Biochemist: A histidine on a loop marks our site on the BPL/LPL catalytic domain of Deinococcus radiodurans octanoyltransferase.

The target is: VGGRPTLLLVEHPAVLTLGRKAQEGENIVVTREYLAAQGIDVFAVERGGDVTYHGPGQLVAYAIFPVGRRVRDFLRLLENAVVTALGTLGLPDARPNPGYAGVYVDPREINGKTYDQKICSIGVAIKQNVALHGIGLNVCTNLDHFDLIVPCGLTDTQMTSVQREYDLRGLGSVSMEQAKKALTDAFALTFADYD

The starting minibinder is: RRRRFEDLSPEEQRRVRRRRRRERRRHLRVLREALEELLRLGEFKLNVPMWGRDGGILRQEAWIFVREMTDEESMRIRERIMERLTRRMEEDDQ

Backbone model:
């Protein structure tokens, strides 16, 4: 294999990134003046998908991996790595959702309506058969910042984090260092045979 | 499943070497683009775990906090990261 898979673990300042489907910022529900007052910058990026949020407490992983022509298989491997990491972190209910990118935990019923609980966003760009971008795992993320966007038009989905799930289950605190180790180990396992 | 590189004909070896060089160039270009994007987004914390030849994790890179760096300082950090990652790939090609 010509390229060596590279994982970049990143924690961003609070930003909104505009994917290819949202370059005009059409899914940001507040003014740019409001965002500036909150210290939240807006950037266009080449990632697939819509707008998303990155900020302190979110563990972002750029998986700079050769992909070839099987992008769907690659995305499934990313989901599997995240599921494995979340299992290590004590969330065995973590799973992908057929039909939607990302990793979820058990849904919750609120006022008689069931809401999917999304804990990790997944999106890549493929450039010359190499993936760019990857995942955003909410570890102890300020989830209120997701209220500044309409996440992919999903009305039955709430964002959650490892820390929120811990709070609900009485599991104490999670650190970014724990999440980094769990995710790194999970990538090593999941991509052990990857060429 | 695959034959060893040393067991290939000279013609097959040349084709493999050309393919490997192209793949390495693509990977480094995208990696550089990713690092340039990260620096454009402002300050960040970066950790770069590296896998060994056997798929195990060899080491973790130090976190790099780039807030308030000049453009020149930012370029130097980017080049150091790229050099380290490039060296790693060349070792795997050996």
């Amino acid at each position: 294999v010509g390229g060596r898979p590279t994982l970049l673990l990143v924690e961003h300042p609070a930003v909104l990134t505009l994917g290819r489907k949202a370059q005009e910022g059409e899914n940001i529900v507040v003014t740019r003046e409001y965002l500036a007052a909150q210290g939240i910058d807006v950037f266009a990026v080449e990632r697939g998908g819509d707008v998303t949020y990155h900020g302190p407490g979110q563990l972002v992983a750029y998986a700079i991996f050769p992909v070839g022509r099987r992008v769907r298989d690659f995305l499934r491997l990313l989901e599997n790595a995240v599921v494995t990491a979340l299992g290590t972190l004590g969330l065995p209910d973590a799973r992908p959702n057929p039909g939607y990118a990302g990793v979820y935990v058990d849904p919750r019923e609120i006022n008689g309506k069931t809401y999917d609980q999304k804990i990790c966003s997944i999106g890549v760009a493929i450039k010359q058969n190499v993936a760019l971008h990857g995942i955003g795992l909410n570890v102890c993320t300020n989830l209120d910042h997701f209220d500044l966007i309409v996440p992919c038009g999903l009305t039955d989905t709430q964002m959650t984090s490892v820390q929120r799930e811990y709070d609900l289950r009485g599991l104490g605190s999670v650190s970014m260092e724990q999440a980094k180790k769990a995710l790194t180990d999970a990538f090593a396992l999941t991509f052990a045979d990857y060429d | 499943r695959r034959r060893r590189f040393e067991d290939l004909s000279p013609e097959e070896q040349r084709r493999v070497r050309r393919r490997r060089r192209r793949e390495r160039r693509r990977h480094l270009r995208v990696l550089r683009e990713a690092l340039e994007e990260l620096l454009r987004l402002g300050e960040f914390k970066l950790n770069v775990p590296m896998w060994g030849r056997d798929g195990g994790i060899l080491r973790q890179e130090a976190w790099i906090f780039v807030r308030e760096m000049t453009d020149e300082e930012s370029m130097r950090i980017r080049e150091r990261i790229m050099e380290r990652l490039t060296r790693r790939m060349e070792e795997d090609d050996q």

Structural biologist: Every structure and outcome here is computed, and none comes from an assay.

Biochemist: If the binder acquires tryptophan 63 to glutamine and arginine 78 to leucine, which way does binding move?

Structural biologist: Upward, by prediction, making this the running best. A credible pose emerges where the start has none. Neither new residue steadily touches the target, so contacts don't explain why.

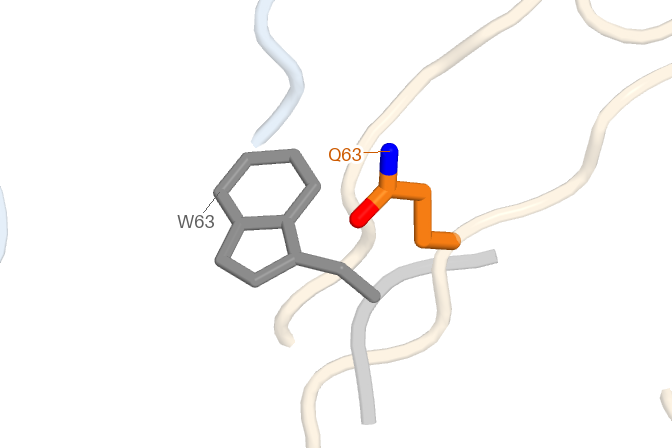
Tryptophan 63 to glutamine, old side chain gray and new orange, with no target residue (otherwise blue) close enough to draw. Only one of the repeated predictions is pictured each time, with dashes for its possible hydrogen bonds; the text counts only contacts that most of the models share.

Biochemist: True or false: leucine 41 to tyrosine with lysine 45 to valine favors binding.

Structural biologist: False; predicted binding weakens, and both are dropped. Leu41 rests against target His12 and Phe43, while Lys45 grazes a target strand. The candidate has no reliable pose, and either edit could be responsible.

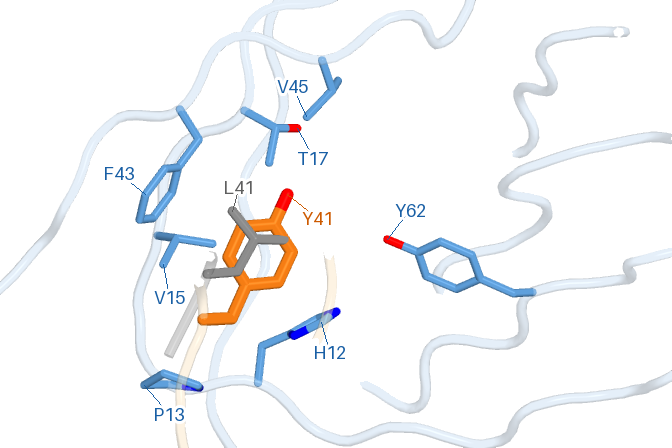
Leucine 41 to tyrosine, near target His12 and Phe43.

Biochemist: Does arginine 26 to glutamine with asparagine 47 to leucine make a stronger binder?

Structural biologist: No, it is predicted weaker, so neither stays. Gln26 still meets target Gln128. Leu47 keeps the backbone hydrogen bond to target Leu9 but loses asparagine's bond to target Lys180, a possible cost.

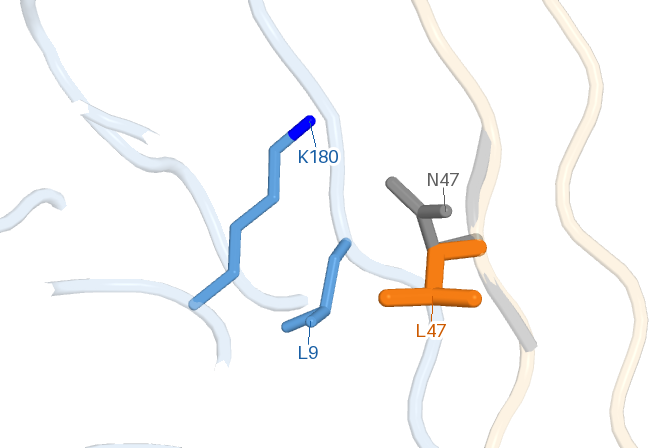
Asparagine 47 to leucine, near target Leu9 and Lys180.

Biochemist: Compare asparagine 47 to glutamate with the running best: which binds more tightly?

Structural biologist: The candidate, as modelled, and it takes over. Glu47 keeps the backbone bond and forms a salt bridge with target Lys180, which plausibly outweighs repulsion from target Glu177.

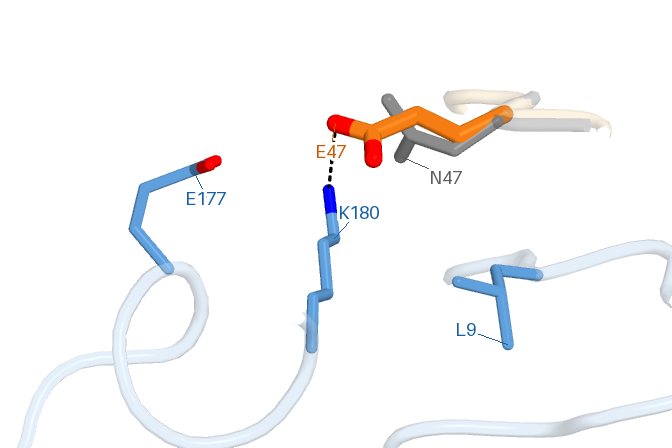
Asparagine 47 to glutamate, near target Leu9, Glu177 and Lys180.

Biochemist: What do you anticipate from arginine 29 to methionine with lysine 45 to histidine?

Structural biologist: A predicted decline, so the running best stands. Met29 touches target Gln128 without arginine's hydrogen bond, while His45 preserves backbone pairing with target Glu11. The lost bond may matter, but neither edit is isolated.

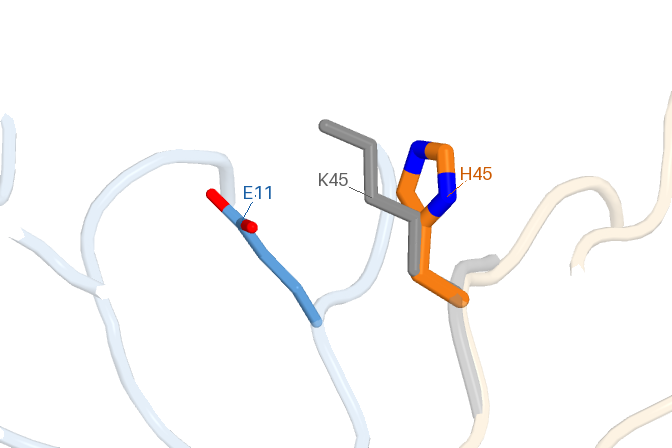
Lysine 45 to histidine, near target Glu11.

Biochemist: Where does binding go with valine 48 to isoleucine and proline 49 to isoleucine?

Structural biologist: Up, the predictions say, and both carry forward. Ile48 still contacts target Leu8. Ile49 retains the backbone bond to target Leu7 and contact with target Thr184, but sheds some packing. Replacing proline may suit the strand, though the contacts offer no clear explanation.

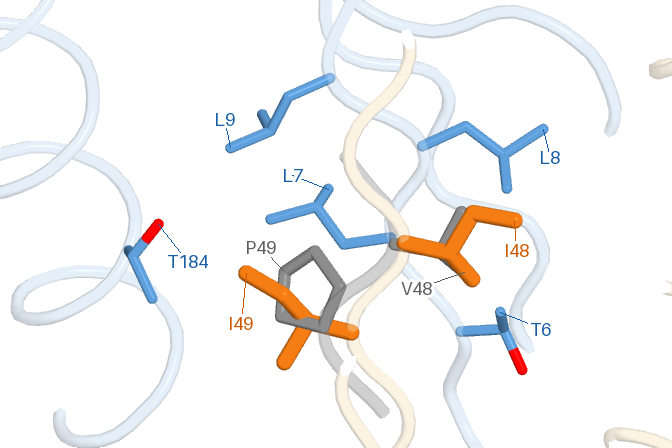
Valine 48 and proline 49 to isoleucine, near target Leu7, Leu8 and Thr184.

Biochemist: True or false: isoleucine 48 to valine with arginine 84 to lysine helps binding.

Structural biologist: False; computed binding is about level, and neither is kept. Either branched side chain reaches target Leu8, and binder position 84 makes no lasting contact. This hints that replacing Pro49 drives the previous gain.

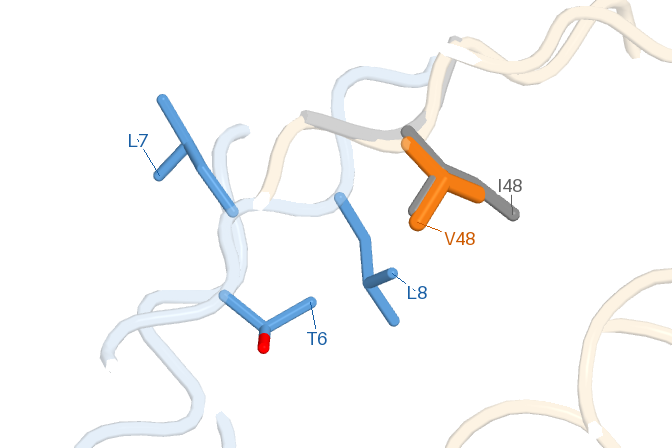
Isoleucine 48 to valine, near target Leu8.

Biochemist: Is the leucine 41 to glutamate candidate stronger?

Structural biologist: No, it is expected to bind about as well, so leucine stays. Glu41 keeps target His12 but loses target Phe43. A new hydrogen bond from binder Glu37 to target Arg47's backbone may compensate.

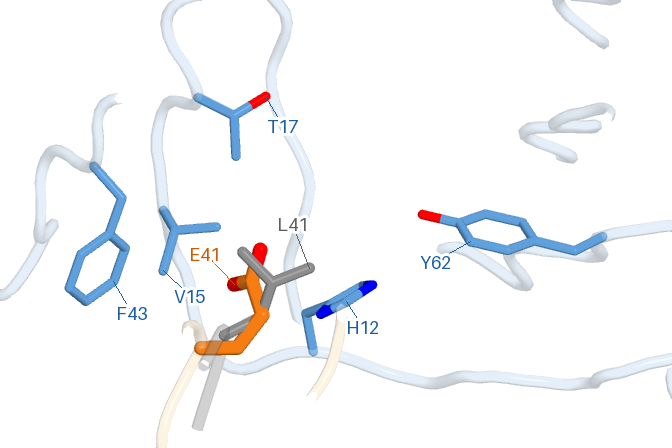
Leucine 41 to glutamate, near target His12 and Phe43.

Biochemist: Which binds more tightly, the running best or valine 30 to tryptophan with tryptophan 51 to leucine?

Structural biologist: The running best, by a large predicted margin. Val30 nestles among target Ile64, Lys127, Val130 and Leu132; Trp30 keeps only Val130, meeting target Phe65 and Pro66 instead. Leu51 retains its backbone bonds but trades packing against target Pro5 and Leu7 for Phe191. Crowding at one position and a lost ring at the other could both hurt.

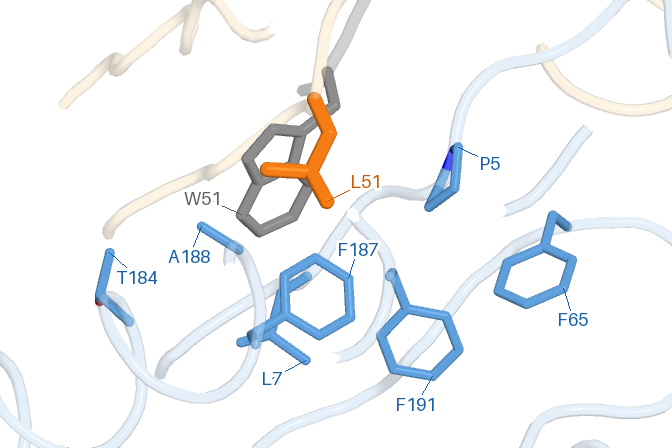
Tryptophan 51 to leucine, near target Pro5, Leu7 and Phe187.

Biochemist: What would you expect from arginine 26 to serine with isoleucine 49 to serine?

Structural biologist: Essentially no predicted change, and neither is adopted. Ser26 adds a hydrogen bond to target Gln128. Ser49 loses target Thr184 but still pairs with target Leu7, suggesting that backbone matters more than bulk here.

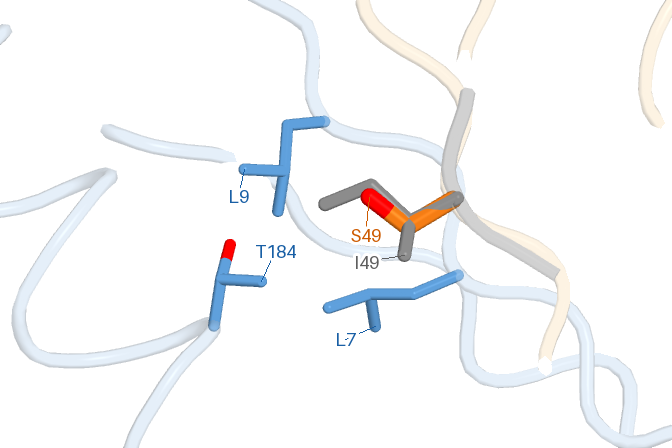
Isoleucine 49 to serine, near target Leu7, Leu9 and Thr184.

Biochemist: Given arginine 24 to threonine and glutamate 47 to threonine, which direction does binding take?

Structural biologist: It stays flat in the prediction, so both are set aside. Thr24 turns a glancing contact into a hydrogen bond with target Gly3's backbone. Thr47 still pairs with target Leu9. Glu47's salt bridge is already absent from the running best, perhaps leaving little to lose.

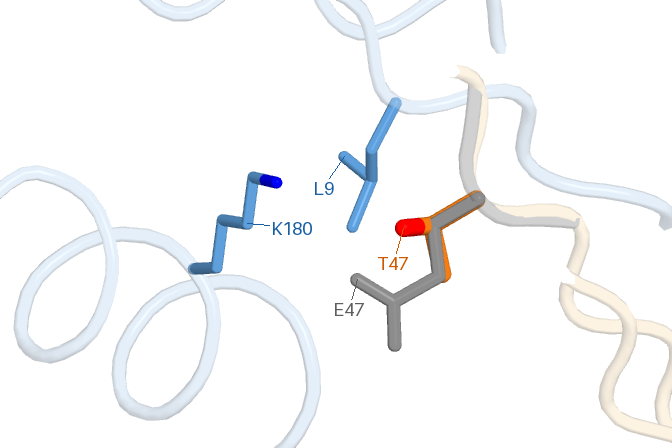
Glutamate 47 to threonine, near target Leu9 and Lys180.

Biochemist: True or false: glutamate 23 to aspartate with leucine 41 to tyrosine favors binding.

Structural biologist: True, as modelled, and both join the running best. Asp23 keeps the bond to target Gly2's backbone but loses target Val1. Tyr41 retains target His12 and Phe43, and its larger ring also reaches Val15 and Thr17. That coverage may help, although the edits come together. Tyrosine's earlier setback may reflect the accompanying valine or the different background.

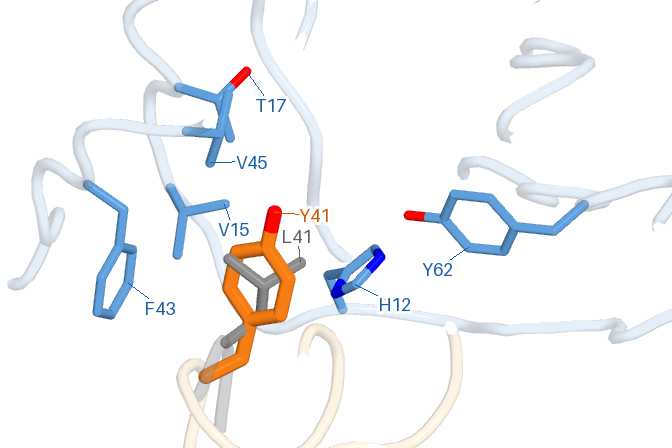
Leucine 41 to tyrosine, near target His12, Val15, Thr17 and Phe43.

Biochemist: Does histidine 27 to glutamine with valine 66 to threonine bind more strongly?

Structural biologist: No, predicted binding is similar, and neither carries forward. Gln27 gives up histidine's packing, including against target Ile64 and Pro66, but keeps a hydrogen bond to target Arg4 and adds one to target Thr6, possibly an even trade. Binder position 66 has no steady contact either way.

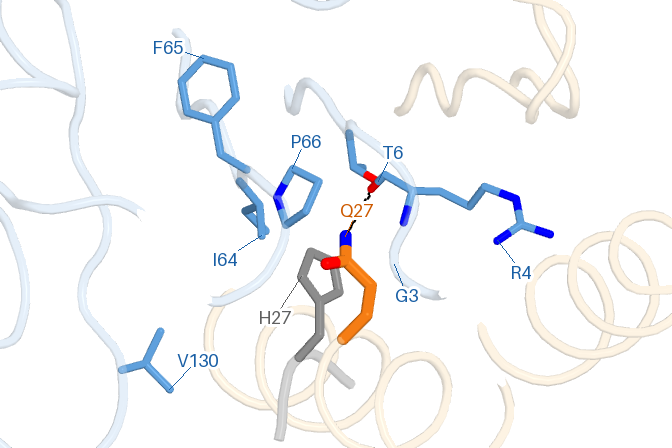
Histidine 27 to glutamine, near target Arg4, Thr6, Ile64 and Pro66.

Biochemist: Compare glutamate 43 to alanine plus glutamate 68 to arginine with the running best: which is tighter?

Structural biologist: Neither; they look equivalent computationally, so nothing changes. Binder position 43 only brushes the target with either residue. Arg68 gains a salt bridge to target Asp41, perhaps worth little from a flexible loop.

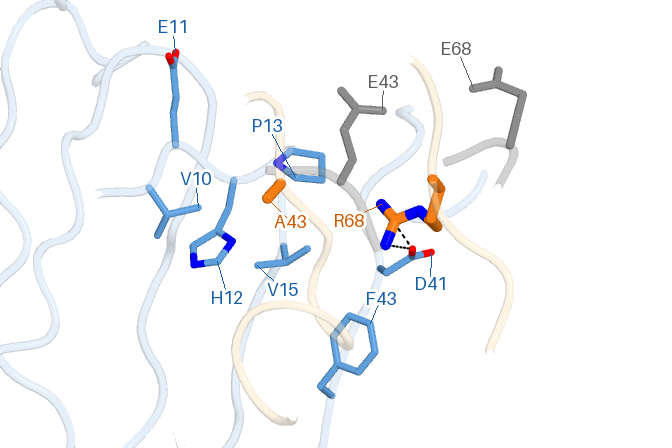
Glutamate 43 to alanine and glutamate 68 to arginine, near target Pro13 and Asp41.

Biochemist: Which design is best overall?

Structural biologist: The one carrying Asp23, Tyr41, Glu47, Ile48, Ile49, Gln63 and Leu78. It is predicted to bind far better than the start, with a confidently modelled interface.

Its sequence is: RRRRFEDLSPEEQRRVRRRRRRDRRRHLRVLREALEELLRYGEFKLEIIMWGRDGGILRQEAQIFVREMTDEESMRILERIMERLTRRMEEDDQ

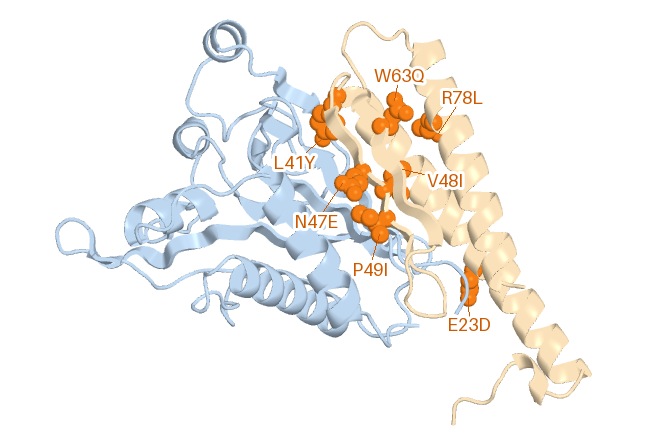
The final complex, target pale blue and binder pale orange, with side chains that differ from the start as orange spheres.

Biochemist: So what does this target want?

Structural biologist: The predictions favor a binder strand whose positions 45, 47, 49 and 51 pair through the backbone with target Glu11, Leu9, Leu7 and Pro5. They lean toward lysine at 45, a polar or acidic residue at 47, a branched hydrophobic one at 48, something other than proline at 49, and tryptophan at 51.

On the binder's helix, they favor a hydrogen bond donor at 29, compact valine at 30 and, in the final background, tyrosine at 41. Extra peripheral salt bridges show no clear benefit. Leucine at 47 is suspect, and the combination most disfavored is a bulky residue at 30 with loss of the ring at 51, though both warnings rest on paired edits.